Scientist: The target is the bacterial sulfurtransferase complex subunit TusB.

Target sequence: MAVLNPNIAGGEVQKKIAVLVRERQSEALRMSLGLILVDDLVDVYVLDRKLQAAGETALHLETLKEMDVQVRTNCRENEGMEYLPADAIALSLPRYDHILAY

Starting minibinder: SARQAIITLLNVEISFIEKGKASSLTIIKLSNKLISLINQEPGLSPEIIRARDELFEIVKRGKKYLTDQEIKDIVSLLRELVEAFSN

Backbone model:
């Protein structure tokens, strides 16, 4: 998942994409921003661990919030994020066209 | 802030281009989105307006492919925009 695969403007339907953030946090948030720039609809789920919100990762998270991207977590230690339990997140996943796991 | 968000997004596009992770069509789409975001900002400096307009001329509607020189020019303009928004 290192290559950005955009929708082509001028006739393509927007994709609804879930980005699952676990270990490769900076890469995951950067991809999320790239998907926004190609006009996809992106939801971000921070799973099972605390986001290390420092440096580049903090900057990317702030930018996602500025762009009104939904960022949710099943980890209560992620203060300032909307909490959803893991089963609620799992029930939402079939509604996405693509799921990118990081 | 919206300006800091634009700076971050400009750097994201530069990163994808320099890592070889963006085709011509991707670069055109990313650039046009950034132009749209820049256009929503009030009080743009003359430096921002010039760089935005030059970027638009490279990636304007109907463009499908970019030469290597055009890609280099785009990266240079994106860097100018980062600097101009940062001041």
């Amino acid at each position: 998942m290192a290559v950005l695969n955009p929708n082509i403007a001028g006739g393509e339907v927007q994709k609804k994409i879930a980005v699952l953030v676990r270990e490769r946090q900076s890469e995951a948030l950067r991809m999320s921003l790239g998907l926004i720039l190609v006009d996809d609809l992106v939801d971000v789920y921070v799973l099972d661990r605390k986001l290390q919100a420092a440096g580049e990762t903090a900057l990317h998270l702030e930018t996602l919030k500025e762009m009104d991207v939904q960022v949710r977590t099943n980890c209560r230690e992620n203060e300032g994020m909307e909490y959803l339990p893991a089963d609620a997140i799992a029930l939402s996943l079939p509604r996405y066209d693509h799921i990118l796991a990081y | 802030s919206a300006r800091q968000a634009i700076i971050t997004l400009l750097n994201v596009e530069i990163s994808f281009i320099e890592k070889g992770k963006a085709s011509s069509l991707t670069i055109i789409k990313l650039s046009n989105k950034l132009i749209s975001l820049i256009n929503q900002e009030p009080g743009l400096s003359p430096e921002i307006i010039r760089a935005r307009d030059e970027l638009f001329e490279i990636v304007k509607r109907g463009k499908k492919y970019l030469t290597d020189q055009e890609i280099k020019d785009i990266v240079s303009l994106l860097r100018e925009l980062v600097e101009a928004f940062s001041n």

All structures and binding outcomes here are computed predictions, not measurements.

What happens in the first step, changing binder lysine 29 to serine in helix 2?

Colleague: It is predicted to weaken binding. Lys29 lies against target Val38, whereas serine meets target Pro6. Binder Thr26 gains a hydrogen bond to the backbone of target Leu4, but that apparently cannot replace the long side chain's packing. The starting design remains the reference.

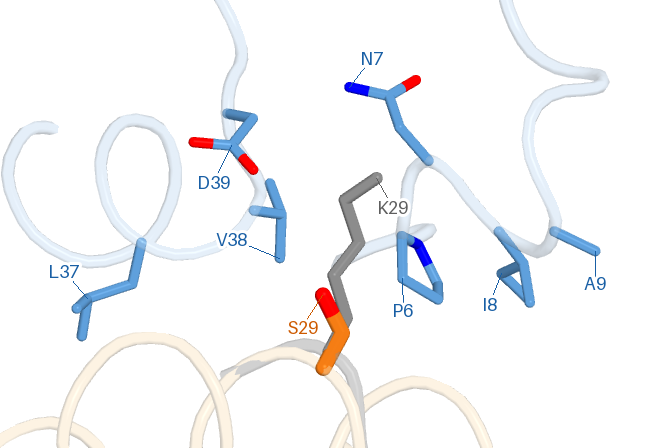
Binder lysine 29 (gray) to serine (orange), with target residues in blue, including Pro6 and Val38. Here and below, any dashes link polar atoms that lie close in one sampled model; a bond that most other predictions lack is treated as absent in the text.

Scientist: What about serine 23 to aspartate, in the binder's loop?

Colleague: The predicted effect is large and positive, making this the reference. Ser23 has no stable partner, and aspartate only grazes target Pro6. However, binder Phe16 and Lys19 now rest against target Met1, and binder Lys21 hydrogen-bonds to its backbone. The benefit may be indirect, through the shape of the loop.

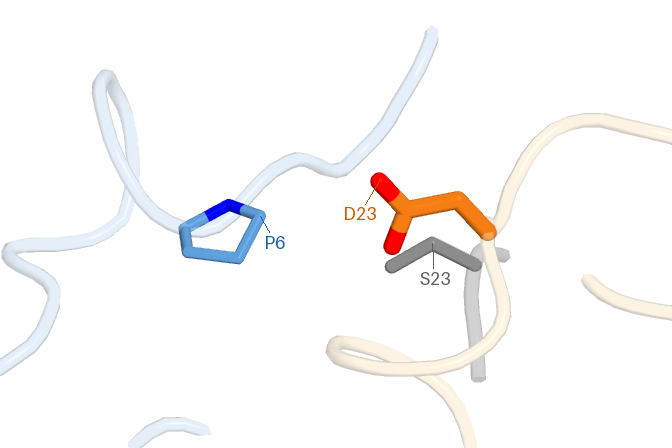
Binder serine 23 to aspartate, with target Pro6.

Scientist: Keeping Asp23, how does lysine 21 to glutamate fare in the same loop?

Colleague: The calculation favors it, and it joins Asp23 in the reference. Glutamate retains the contact with target Val3 and the backbone hydrogen bond with target Leu4, and adds a salt bridge to target Arg30. Binder Ser15 and Lys19 also engage that arginine, while binder Val12 leaves it. Pairing the charges seems to outweigh losing the contacts with target Met1 and Ala2.

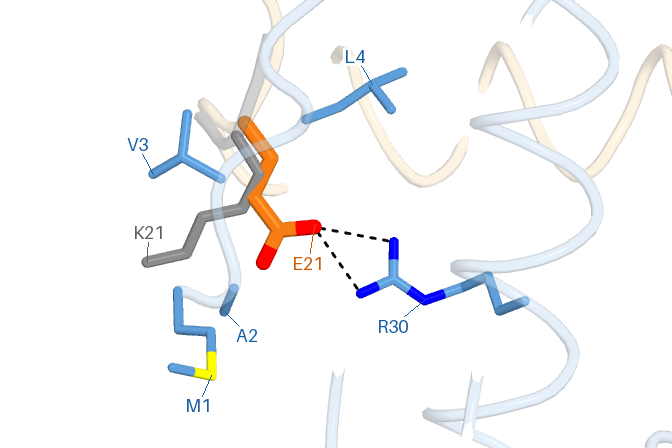
Binder lysine 21 to glutamate, with target Met1, Val3, Leu4 and Arg30.

Scientist: And taking that glutamate 21 to isoleucine?

Colleague: That is predicted to weaken binding greatly, so Glu21 stays. Isoleucine leans on target Leu4 but loses the backbone hydrogen bond and the salt bridge. Binder Ser15 and Lys19 also release target Arg30. New contacts elsewhere, including a salt bridge from binder Lys29 to target Glu12, appear not to compensate.

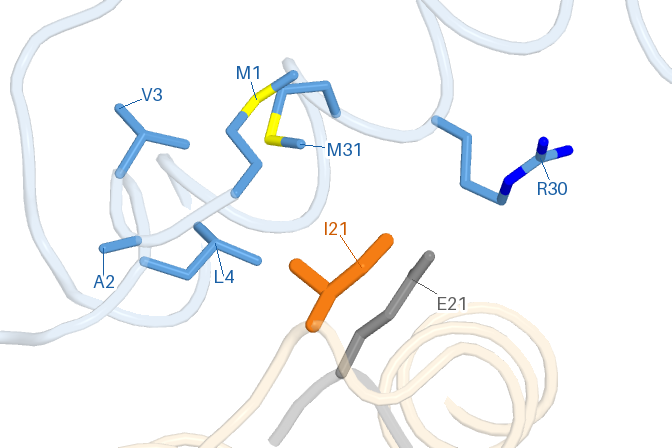
Binder glutamate 21 to isoleucine, with target Val3, Leu4 and Arg30.

Scientist: In the binder's helix 1, what does glutamine 4 to methionine do?

Colleague: Predicted binding is about the same, and the reference stands. Glutamine only brushes target Leu59, and methionine finds no lasting contact, so its hydrophobic side chain seems to have little to work with.

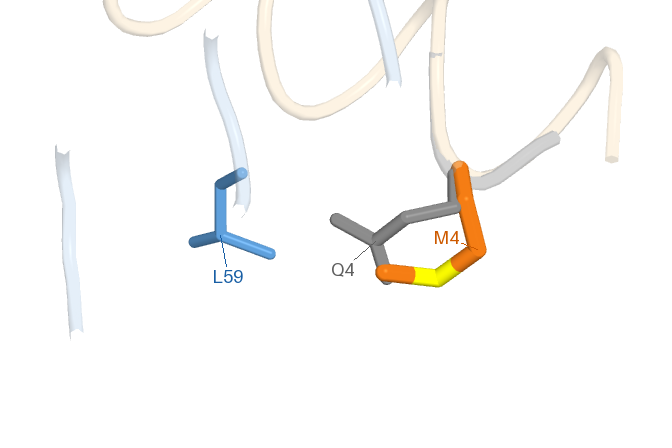
Binder glutamine 4 to methionine, with target Leu59.

Scientist: Further along that helix, valine 12 to arginine?

Colleague: The calculation strongly disfavors it, and valine is retained. Val12 sits against target Leu33, while the arginine variant cannot be placed reliably, leaving no new contacts to interpret. A long, charged side chain plausibly fits poorly where a compact hydrophobic one meets leucine.

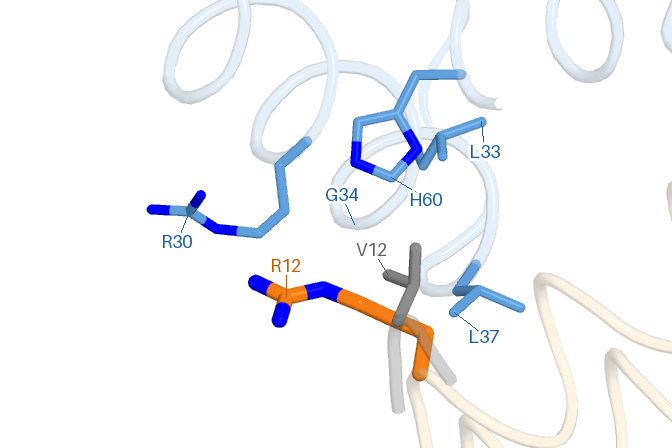
Binder valine 12 to arginine, with target Arg30, Leu33 and Leu37.

Scientist: What about alanine 2 to glutamate, at the start of helix 1?

Colleague: The predicted effect is neutral, so Ala2 stays. Alanine hardly reaches target Glu66, and glutamate puts a like charge near it. Binder Gln4 gains packing with target Leu59, while binder Leu37 loses target Met67. These shifts may offset one another, or water may screen the repulsion.

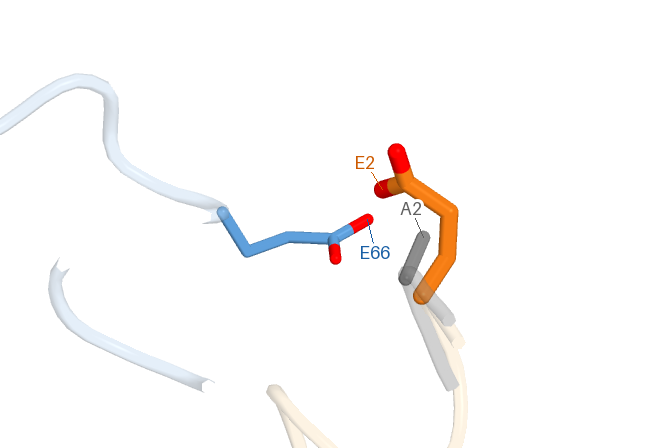
Binder alanine 2 to glutamate, with target Glu66.

Scientist: How does lysine 33 to alanine fare in the binder's helix 2?

Colleague: Binding is predicted to weaken sharply, so the reference keeps Lys33. Lysine lies along target Leu37 and forms a salt bridge with target Asp39; alanine keeps only a faint touch on that leucine. Hydrogen bonds from binder Thr8 to target Thr63 and binder Ser15 to target Arg30 also disappear. Lysine's reach and charge may help seat the whole binder.

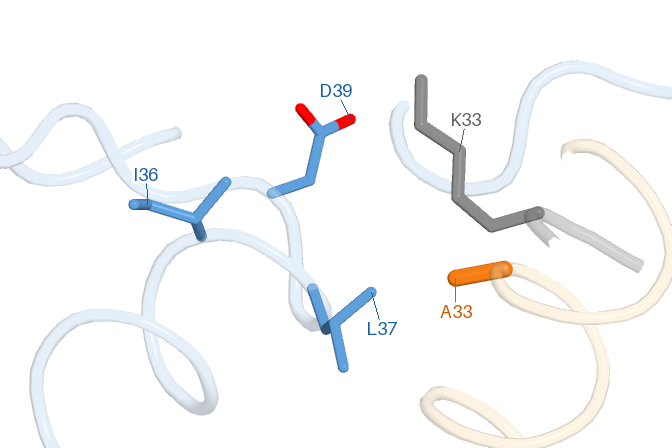
Binder lysine 33 to alanine, with target Ile36, Leu37 and Asp39.

Scientist: Back in the binder's loop, glutamate 21 to tryptophan?

Colleague: The predicted effect is strongly negative, and glutamate remains. Tryptophan merely skims target Glu27, giving up the interactions with target Val3, Leu4 and Arg30. As with isoleucine, binder Ser15 and Lys19 lose that arginine too. Hydrophobic bulk seems a poor replacement for this polar network.

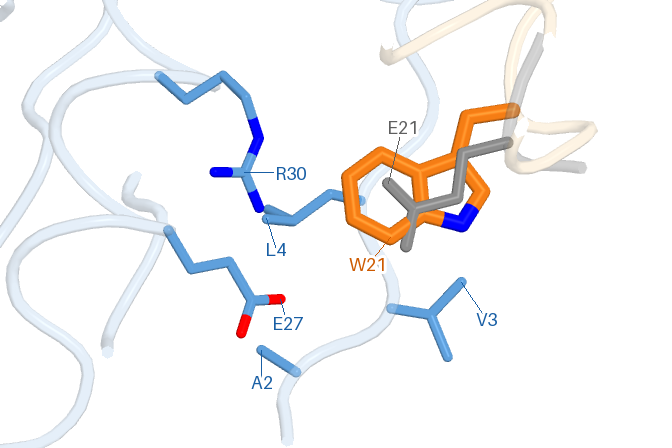
Binder glutamate 21 to tryptophan, with target Leu4, Glu27 and Arg30.

Scientist: And binder leucine 37 to phenylalanine, in helix 2?

Colleague: The calculation has no real preference, so leucine stays. The ring preserves the contact with target Met67 and also reaches the target's own Leu37. Meanwhile, binder Ala5 loses target Glu66 and binder Ser15 loses its hydrogen bond to target Arg30, perhaps cancelling the extra packing.

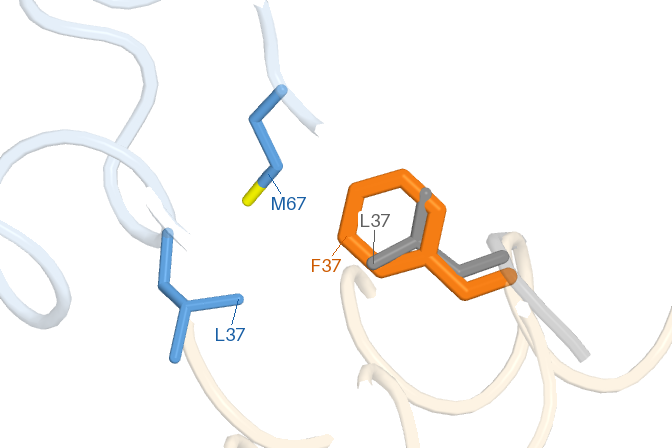
Binder leucine 37 to phenylalanine, with target Leu37 and Met67.

Scientist: At the binder's amino terminus, what comes of serine 1 to asparagine?

Colleague: Predicted binding hardly moves, and the reference is unchanged. Both small polar residues make only glancing contact with target Glu66, suggesting that this position contributes little.

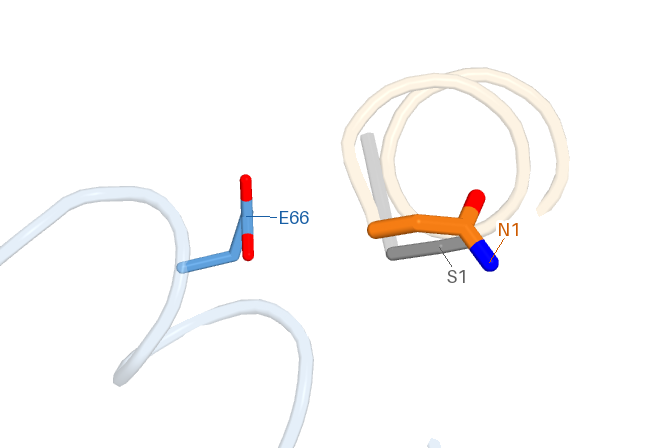
Binder serine 1 to asparagine, with target Glu66.

Scientist: What about lysine 19 to aspartate, in the binder's helix 1?

Colleague: This step is neutral in the calculation and is not carried forward. Lysine's packing against target Arg30 gives way to a salt bridge. Opposite charges might be expected to help, but binder Glu21 already pairs with that arginine, so a second acid may add little.

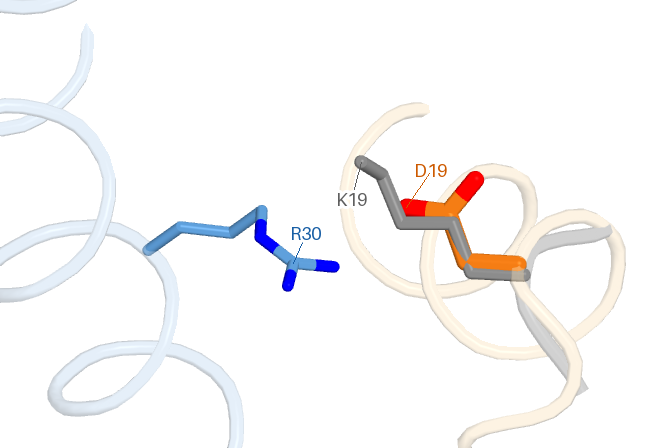
Binder lysine 19 to aspartate, with target Arg30.

Scientist: Returning to the start of that helix, alanine 2 to arginine?

Colleague: There is little predicted effect, and Ala2 stays. Like alanine, arginine scarcely meets target Glu66, despite its complementary charge. Elsewhere, binder Glu21 comes near the like-charged target Glu27. With either charge tolerated, position 2 looks peripheral.

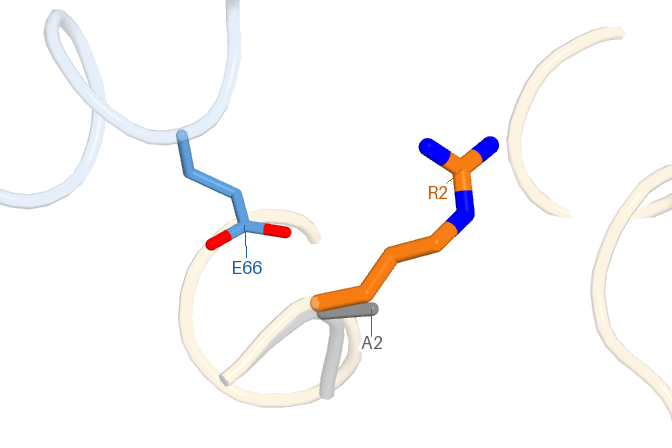
Binder alanine 2 to arginine, with target Glu66.

Scientist: How about threonine 26 to isoleucine, early in the binder's helix 2?

Colleague: It is neither favored nor disfavored by the calculation, so the reference holds. Isoleucine keeps threonine's contact with target Leu4 and adds target Val38, while binder Lys29 reaches target Gly10. The contacts do not explain why this added packing brings no gain.

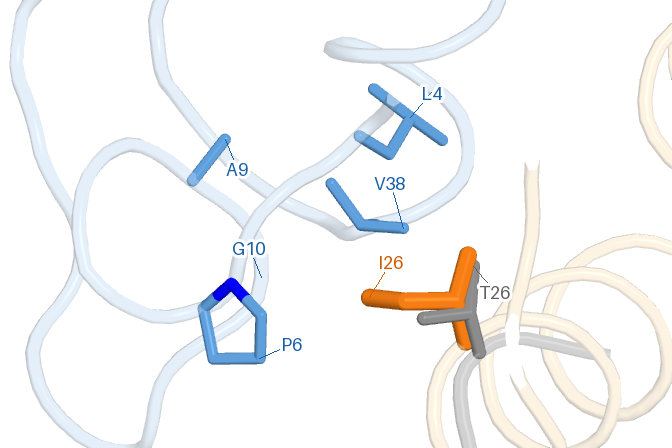
Binder threonine 26 to isoleucine, with target Leu4, Gly10 and Val38.

Scientist: And binder lysine 19 to methionine, in helix 1?

Colleague: Modelled binding stays level, and lysine is kept. Methionine removes a positive charge beside target Arg30 but touches it more lightly than lysine does. Since basic, acidic and uncharged residues fare alike, this contact is probably secondary.

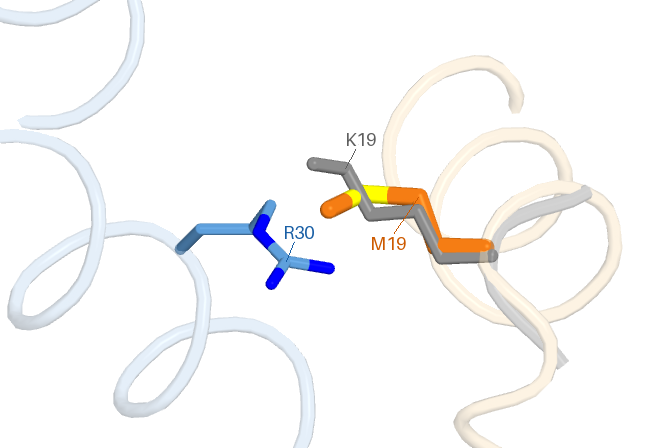
Binder lysine 19 to methionine, with target Arg30.

Scientist: One turn earlier, what does serine 15 to glutamate do?

Colleague: The predicted effect is negligible, so Ser15 remains. Its hydrogen bond to target Arg30 becomes a salt bridge with added packing. However, glutamate also approaches the like-charged target Glu56, and binder Lys19 loses the arginine, so gains and costs may balance.

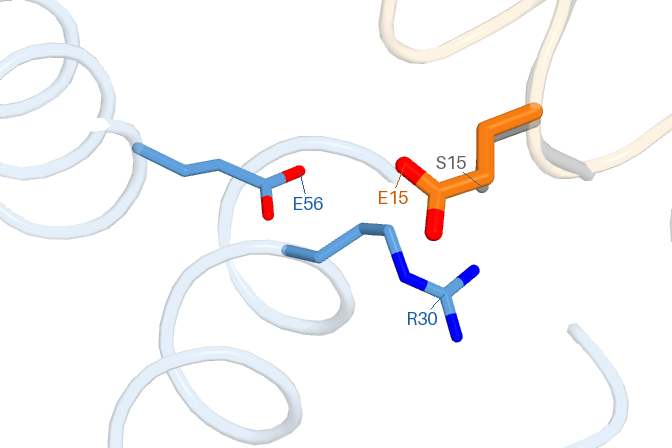
Binder serine 15 to glutamate, with target Arg30 and Glu56.

Scientist: Which design ranks best overall?

Colleague: The reference carrying two substitutions, serine 23 to aspartate and lysine 21 to glutamate. It is predicted to bind far better than the start, with a confidently modelled interface.

Final sequence: SARQAIITLLNVEISFIEKGEADSLTIIKLSNKLISLINQEPGLSPEIIRARDELFEIVKRGKKYLTDQEIKDIVSLLRELVEAFSN

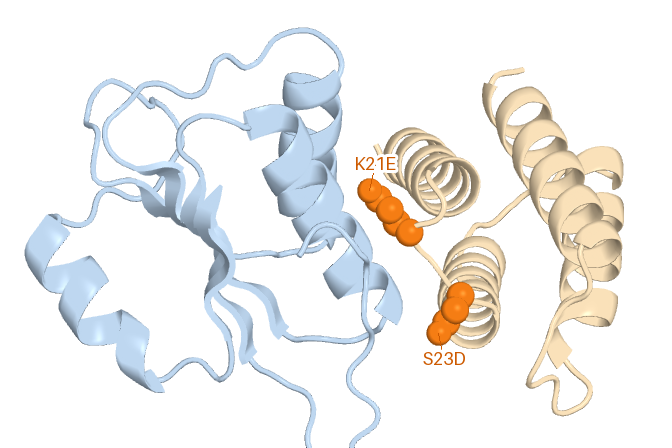
The final complex, with the target pale blue, the binder pale orange, and the substituted binder residues Glu21 and Asp23 as orange spheres.

Scientist: So what does this target want from a binder?

Colleague: The predictions favor an acidic binder loop. Glu21 pairs with target Arg30 while its backbone bonds to target Leu4, and binder Asp23 appears to help indirectly. On helix 2, they favor long lysine side chains: binder Lys29 against target Val38, and binder Lys33 spanning target Leu37 and Asp39. On helix 1, they favor compact, hydrophobic Val12 against target Leu33.

Binder Leu9, Phe16, Leu30 and Leu34 cover more of the target's hydrophobic surface, and binder Thr8 hydrogen-bonds to target Thr63, although no substitution tests these positions. The changes tried at binder positions 1, 2, 4, 15, 19, 26 and 37 make little predicted difference, even when they add packing or another salt bridge.

The calculation argues against arginine at binder position 12, hydrophobic replacements for Glu21, and trading Lys29 or Lys33 for a small, uncharged residue.